# A nanobody at the helix and strand surface of TusB

The starting design was a nanobody that lay across a helix and a neighbouring β-strand of its target, the sulfurtransferase complex subunit TusB from Neptuniibacter.

Target sequence: MTLHILNKSPSNTGVIKDMLQAVSENDSILMMEDAAYFVLEAHVAVFGSLPKSVQLYALSPDIEARGLSSKTPSIITLIDDKGFVQLCCDNSKTVSWF

Starting nanobody: QVKLQESGGGLVQPGGSLRLSCASSVPISSYIFSGWYRQAPGKQRELVAGIARSGRTFYADSVKGRFTISRDDAKNTVFLQMNSLTTEDTAVYYCNALVQLGMEVDRYWGQGTQVTVSS

Predicted structure:
Amino acid sequence: MTLHILNKSPSNTGVIKDMLQAVSENDSILMMEDAAYFVLEAHVAVFGSLPKSVQLYALSPDIEARGLSSKTPSIITLIDDKGFVQLCCDNSKTVSWF
Amino acid sequence: QVKLQESGGGLVQPGGSLRLSCASSVPISSYIFSGWYRQAPGKQRELVAGIARSGRTFYADSVKGRFTISRDDAKNTVFLQMNSLTTEDTAVYYCNALVQLGMEVDRYWGQGTQVTVSS
Repeated sequence: MTLHILNKSPSNTGVIKDMLQAVSENDSILMMEDAAYFVLEAHVAVFGSLPKSVQLYALSPDIEARGLSSKTPSIITLIDDKGFVQLCCDNSKTVSWF
Repeated sequence: QVKLQESGGGLVQPGGSLRLSCASSVPISSYIFSGWYRQAPGKQRELVAGIARSGRTFYADSVKGRFTISRDDAKNTVFLQMNSLTTEDTAVYYCNALVQLGMEVDRYWGQGTQVTVSS
């Protein structure tokens, strides 16, 4: 199981396309920094083609800093820095899409 | 290949201060997240302070207001300033980093430095 971490905003369509092609069943995606904007309704649909076993996370400090707490859909799990390091430990491999 | 080396631990009286350093063999600009963990005898290792690439900091509730994490990219070093120490802070302190090496992200640990708070 691989953890994919993404820090690019939705405008970075090439990086997002590359990441989505590399994601497999039971993988996880963590959105941090400007990738927090993927929680918005206009952007979250990009993940719709992924297997249903893929878990979606966003880093809560980045969500809060951008005022996105009330706009985060239930399919995205918010985690803090403690949860982030635990998620890295729970996956056998971590890959960055920066 | 990435090496982390802690220093600055030791024996200190309650109410005292220590500054821990974690020197890196690679530029700390490659860190996604770095932090200090501690493990007291018979307890699980816990994250007490962390710093993200953006500069955002995290502190466990037990150390908020007493501990300050910082980084100095020019020195390739992450620091933990520990003030108002109590016996509850006695532990081995480990630095840790999530390091971006190309597309892969790997975790690295230091060897640990003992902090003992005793009168």

Numbering runs sequentially along each chain and follows no antibody scheme. All structures and outcomes here were computed from models of the interface, and none was measured.

In CDR1, Ile32 rested against target Met32, Phe84 and the terminal Phe98, while Phe33 lay on target Asp81 and Val85. CDR2 supplied salt bridges, from Arg53 to target Glu33 and from Arg56 to target Asp81. CDR3 set Leu98 against target Phe84 and Cys88, then followed the strand, where Met103 and Val105 formed backbone hydrogen bonds with target Ser96 and Thr94. Each mutant was made from the best design so far, called the working design, and compared with it.

## The loops around target Phe84 and Phe98

Predicted binding strength for the Arg53Tyr + Val105Pro mutant was far lower than for the working design. No reliable pose emerged. Tyrosine lacks the charge that paired Arg53 with target Glu33, and proline lacks the backbone NH with which Val105 could bond to target Thr94. Either change may have been responsible.

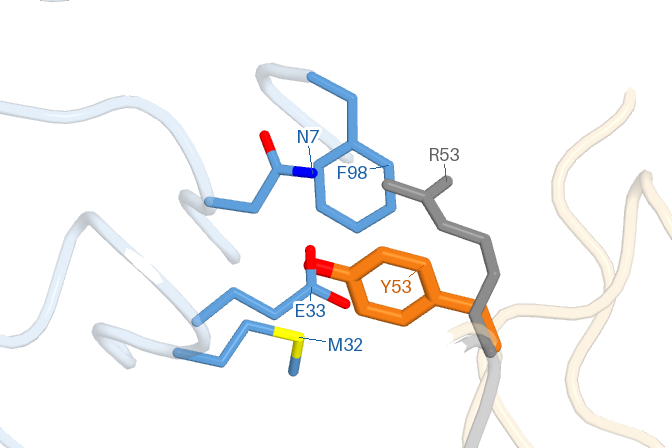
Arg53Tyr overlaid on the earlier pose near target Glu33 and Phe98, with the old side chain gray, the new one orange and target residues blue. The close-ups each come from a single predicted structure, whose polar contacts are dashed; the text goes by what most predictions agree on, which may be fewer bonds.

The Ile32Leu + Ala52Leu mutant was predicted to bind more strongly, and it became the working design. Leu32 kept only target Phe98 among the isoleucine's partners, but Leu52 reached target Asp81 and Phe84, where alanine had made no steady contact. Binder Phe33 left Asp81 and Leu98 left Phe84. The larger side chain at 52 plausibly covered the helix better, although neither mutation was tested alone.

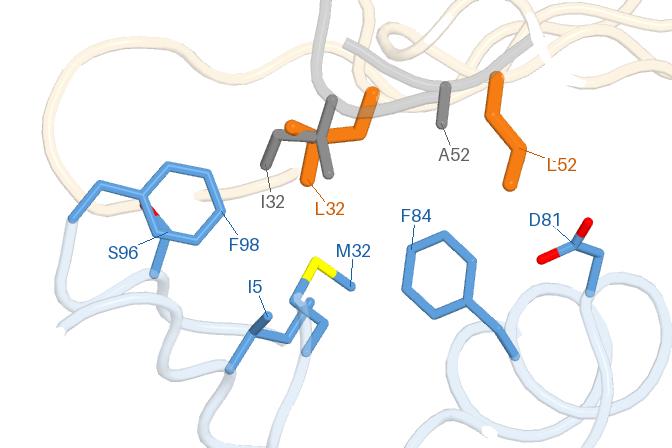
Ile32Leu and Ala52Leu with target Met32, Asp81, Phe84 and Phe98.

The sequence containing Phe58Pro + Gln100Ser bound more loosely in the model. Phe58 had spanned target Asp81, Lys82 and Val85, and proline no longer reached Val85. Ser100 preserved the hydrogen bond to target Ser96 but gave up the glutamine's contact with target Phe98. Reduced packing or proline's backbone constraint may have outweighed a new contact between Arg56 and target Asp81.

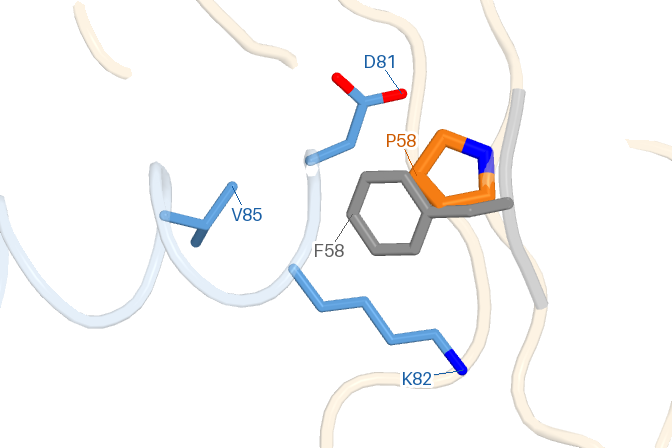
Phe58Pro beside target Asp81, Lys82 and Val85.

In silico, the affinity of the Arg53Pro + Tyr59Arg mutant declined. Arg53, which by now simply lay against target Phe98, gave way to a proline with no steady partner. Arg59 lost the tyrosine's faint touch on target Lys82, and Arg56 lost a salt bridge it had formed with target Asp62. Together these changes suggested a disturbed CDR2.

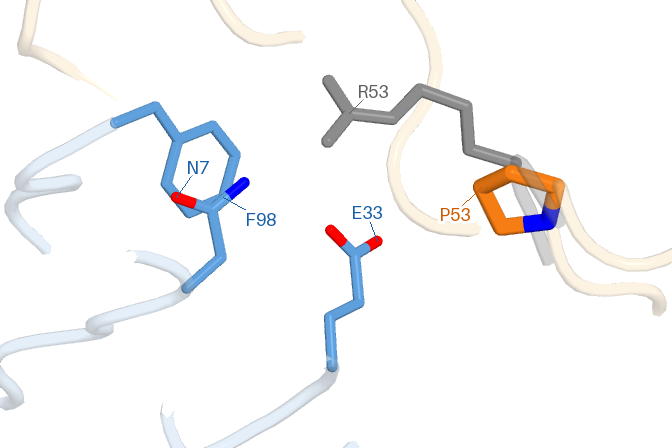
Arg53Pro near target Asn7, Glu33 and Phe98.

## The CDR3 edge and the helix face

With Asp106Leu in place, the binder was predicted to outbind the working design, and the mutation was kept. Neither residue touched the target steadily, though nearby Glu104 now packed against target Lys93. The effect was presumably indirect, perhaps arising from a shift in the loop or the removal of a negative charge.

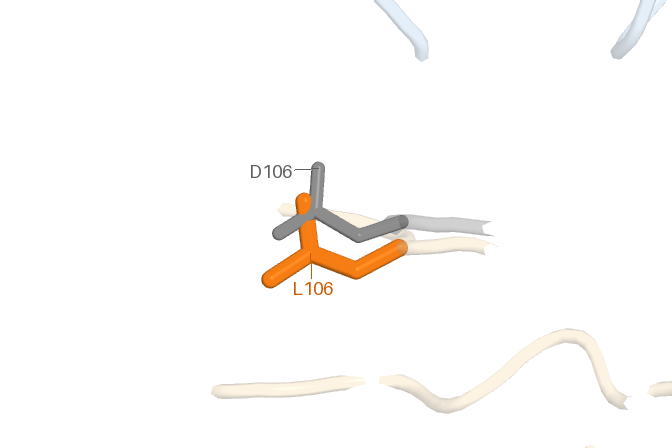
Asp106Leu, with no target residue close enough to be drawn.

Computed binding strength for Phe58Tyr + Leu98Arg was far below that of the working design. The model could not place this mutant with confidence. Forcing a charge into the spot where Leu98 met target Cys88 seemed the likelier cause, but the added hydroxyl at binder position 58 could not be excluded.

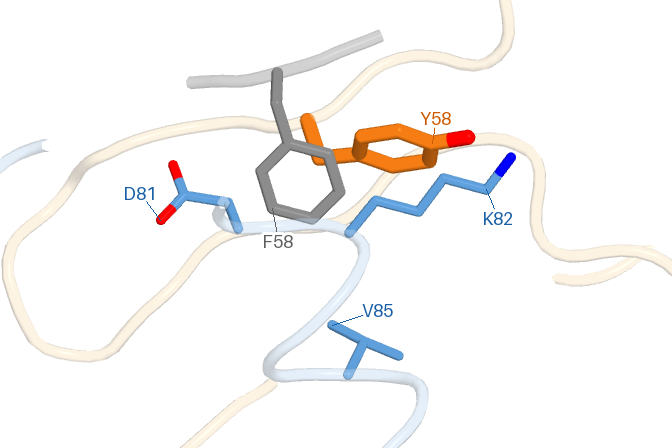
Phe58Tyr beside target Asp81, Lys82 and Val85.

The Leu32Phe + Arg56Asn mutant was expected to bind much less strongly. Phe32 met target Ile5 and Ser96 in place of Phe98. Arg56 had lain on target Pro61 and bridged to Asp62 and Asp81, whereas the short, neutral asparagine only grazed Asp81. Leaving that acidic patch unpaired was probably costly, and the repositioned contacts at 32 may have contributed.

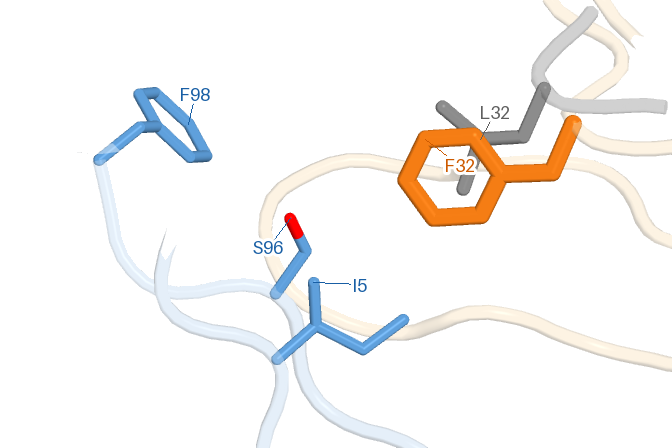
Leu32Phe with target Ile5, Ser96 and Phe98.

The sequence containing Phe33Leu + Arg53Pro + Leu98Tyr bound far more loosely in the prediction. Leu33 still met target Val85 and Tyr98 still met target Cys88, while Leu32 and Arg56 gained packing on target Phe84 and Asp81, respectively. Pro53 again lost target Phe98, but the contacts alone did not explain so large a drop.

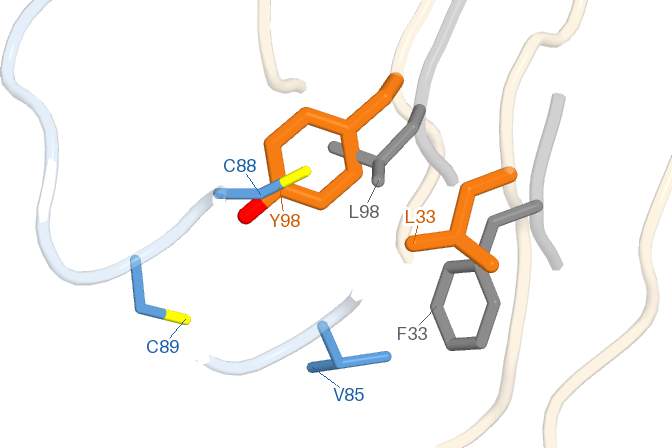
Phe33Leu and Leu98Tyr near target Val85, Cys88 and Cys89.

## The strand from target Lys93 to Trp97

In silico, the affinity of Phe33Leu + Met103Asn fell sharply. Asn103 retained the backbone hydrogen bonds to target Ser96 but lost the methionine's packing on target Val95 and Trp97, suggesting that this site needed a long side chain. Leu33 only brushed target Phe84 and Val85, and Glu104 lost its packing and salt bridge with target Lys93. Binder Asp61 gained a salt bridge to target Lys82, although binder Lys64 brought a like charge close to it.

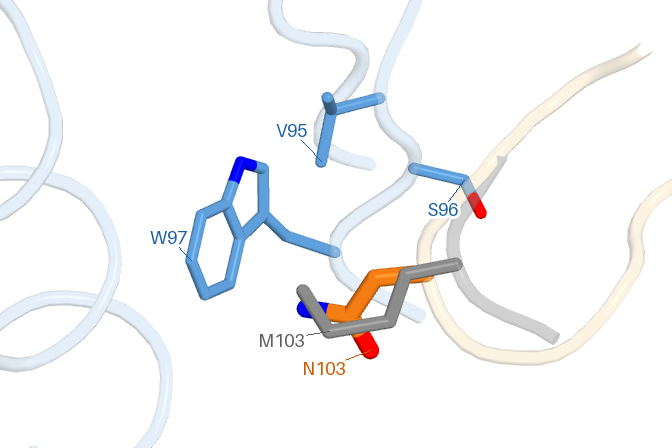
Met103Asn against target Val95, Ser96 and Trp97.

With Glu104Ala in place, the binder was predicted to roughly match the working design, which stayed unchanged. Alanine gave up both the packing and the salt bridge with target Lys93 and barely reached target Thr94. That ion pair evidently added little, as is common when water competes for charged groups.

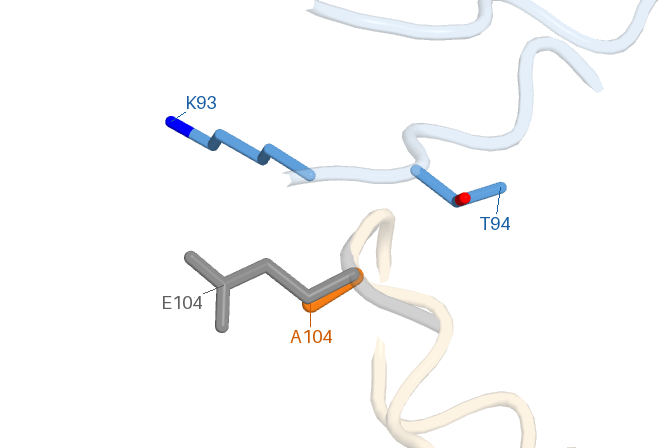
Glu104Ala beside target Lys93 and Thr94.

Modelled binding strength for Leu32Tyr + Phe33Trp was far lower than for the working design. Tyr32 traded target Phe98 for Ile5, Met32, Phe84 and a hydrogen bond to Ser96, while Trp33 stayed on target Val85. CDR3 gained some packing, but Gln100 left target Phe98, Met103 lost a hydrogen bond to target Ser96, and Glu104 no longer packed on target Lys93. The larger rings may have crowded CDR3 out of its preferred position despite their extra contacts.

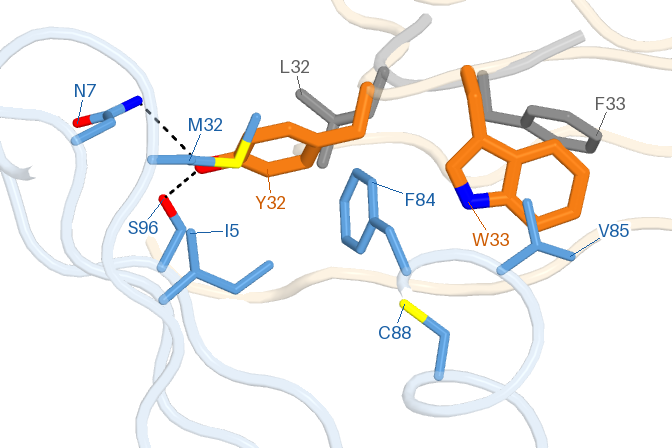
Leu32Tyr and Phe33Trp among target Ile5, Met32, Phe84, Val85 and Ser96.

## CDR2 at target Asp81 and Lys82

The Phe58Leu + Tyr59Asp mutant was predicted to bind about as strongly as the working design and was not adopted. Leu58 held target Asp81 and Lys82 but not Val85. Asp59 lost a backbone hydrogen bond that Tyr59 had been making to target Lys82, and Glu104 parted from target Lys93. Since Val85 could be released here, its loss was probably not the main reason for the earlier decline with Phe58Pro + Gln100Ser.

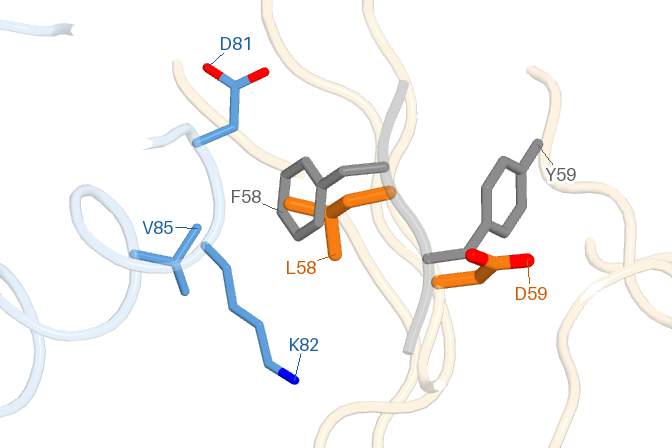
Phe58Leu and Tyr59Asp near target Asp81, Lys82 and Val85.

The sequence containing Leu52Tyr + Arg56Glu was computed to bind far more loosely. It yielded no trustworthy pose. Glutamate would be expected to repel target Asp62 and Asp81, the arginine's former partners, and tyrosine may have been too bulky for the space Leu52 filled against target Asp81 and Phe84.

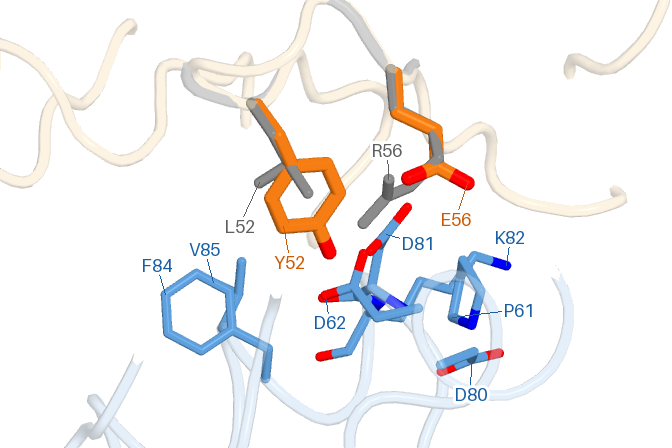
Leu52Tyr and Arg56Glu overlaid on the earlier pose near target Pro61, Asp62, Asp81 and Phe84.

## CDR1 and CDR3 in combination

In silico, the affinity of Phe33Val + Met103Arg improved, and both mutations were carried forward. Val33 packed on target Phe84 instead of Val85. Arg103 kept the backbone bonds to target Ser96, added a hydrogen bond to that residue's backbone and still lay against target Trp97. Unlike asparagine, arginine combines a long aliphatic stem with a polar tip, which may have suited this strand. Binder Leu47 and Asp61 also engaged target Lys82, and the credit could not be divided between the mutations.

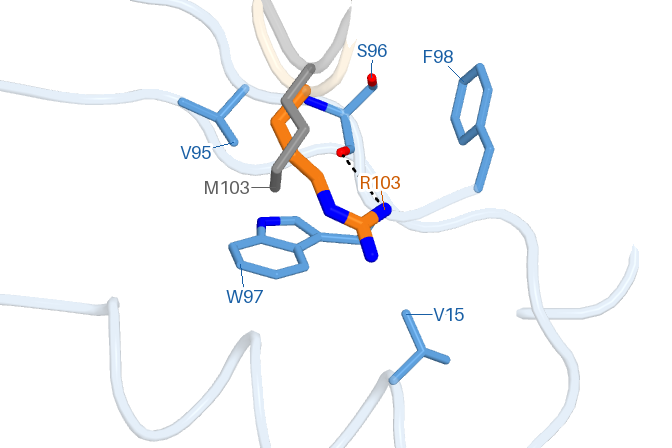
Met103Arg against target Val95, Ser96 and Trp97.

With Ser30Ile + Ser54Asn in place, the binder was expected to perform much like the working design, which was retained. Neither position touched the target steadily before or after, consistent with the lack of effect.

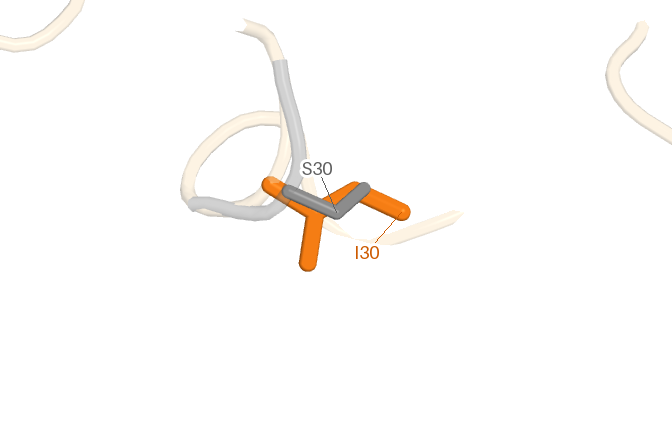
Ser30Ile, with no target residue near enough to be drawn.

Predicted binding strength for Ser30Ile + Tyr31Ile + Arg107Ser was higher than for the working design, and all three were kept. Binder positions 30 and 31 remained out of steady contact, and Ser107 lost the arginine's slight touch on target Cys89, so contacts did not explain the gain. Ser30Ile had made no evident difference in the preceding pair, which pointed tentatively to the other mutations.

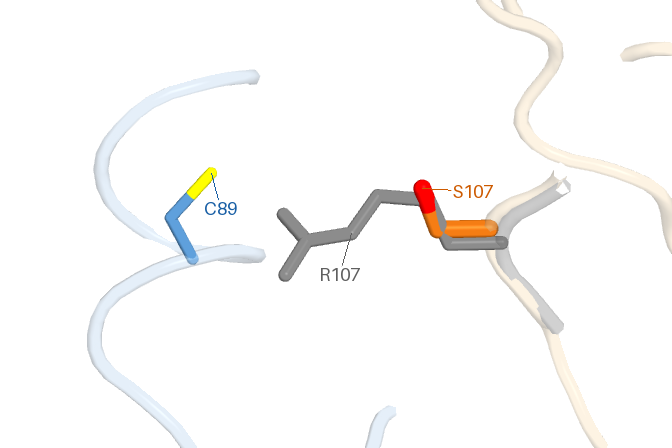
Arg107Ser near target Cys89.

## The assembled interface

The best design overall carried Ser30Ile + Tyr31Ile + Ile32Leu + Phe33Val + Ala52Leu + Met103Arg + Asp106Leu + Arg107Ser. It was predicted to bind far better than the starting nanobody, with a confidently modelled interface.

Final nanobody: QVKLQESGGGLVQPGGSLRLSCASSVPISIILVSGWYRQAPGKQRELVAGILRSGRTFYADSVKGRFTISRDDAKNTVFLQMNSLTTEDTAVYYCNALVQLGREVLSYWGQGTQVTVSS

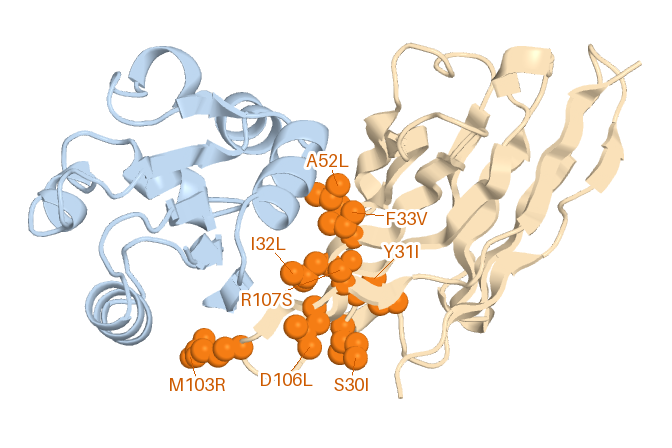
The whole final complex, with the target pale blue, the binder pale orange and side chains that differ from the start as orange spheres.

Because most mutations came in groups, these preferences remain inferences. On the helix and beside target Phe98, the predictions favored modest aliphatic side chains: binder Leu32 on Phe98, Val33 on Phe84, Leu52 on Asp81 and Leu98 on Cys88. They favored Arg56 between target Asp62 and Asp81, Arg53 against target Phe98, and phenylalanine or leucine at 58 over target Asp81 and Lys82. Along the strand, they favored backbone pairing from binder 103 and 105 to target Ser96 and Thr94, with a side chain at 103 long enough to cover target Trp97. The salt bridge from Glu104 appeared dispensable, whereas residues outside direct contact, such as Leu106, could still matter.

The predictions disfavored combinations with aromatic rings at binder 32 or 52, leucine or tryptophan at 33, arginine or tyrosine at 98, asparagine at 103, proline at 53, 58 or 105, or loss of the positive charge at 56.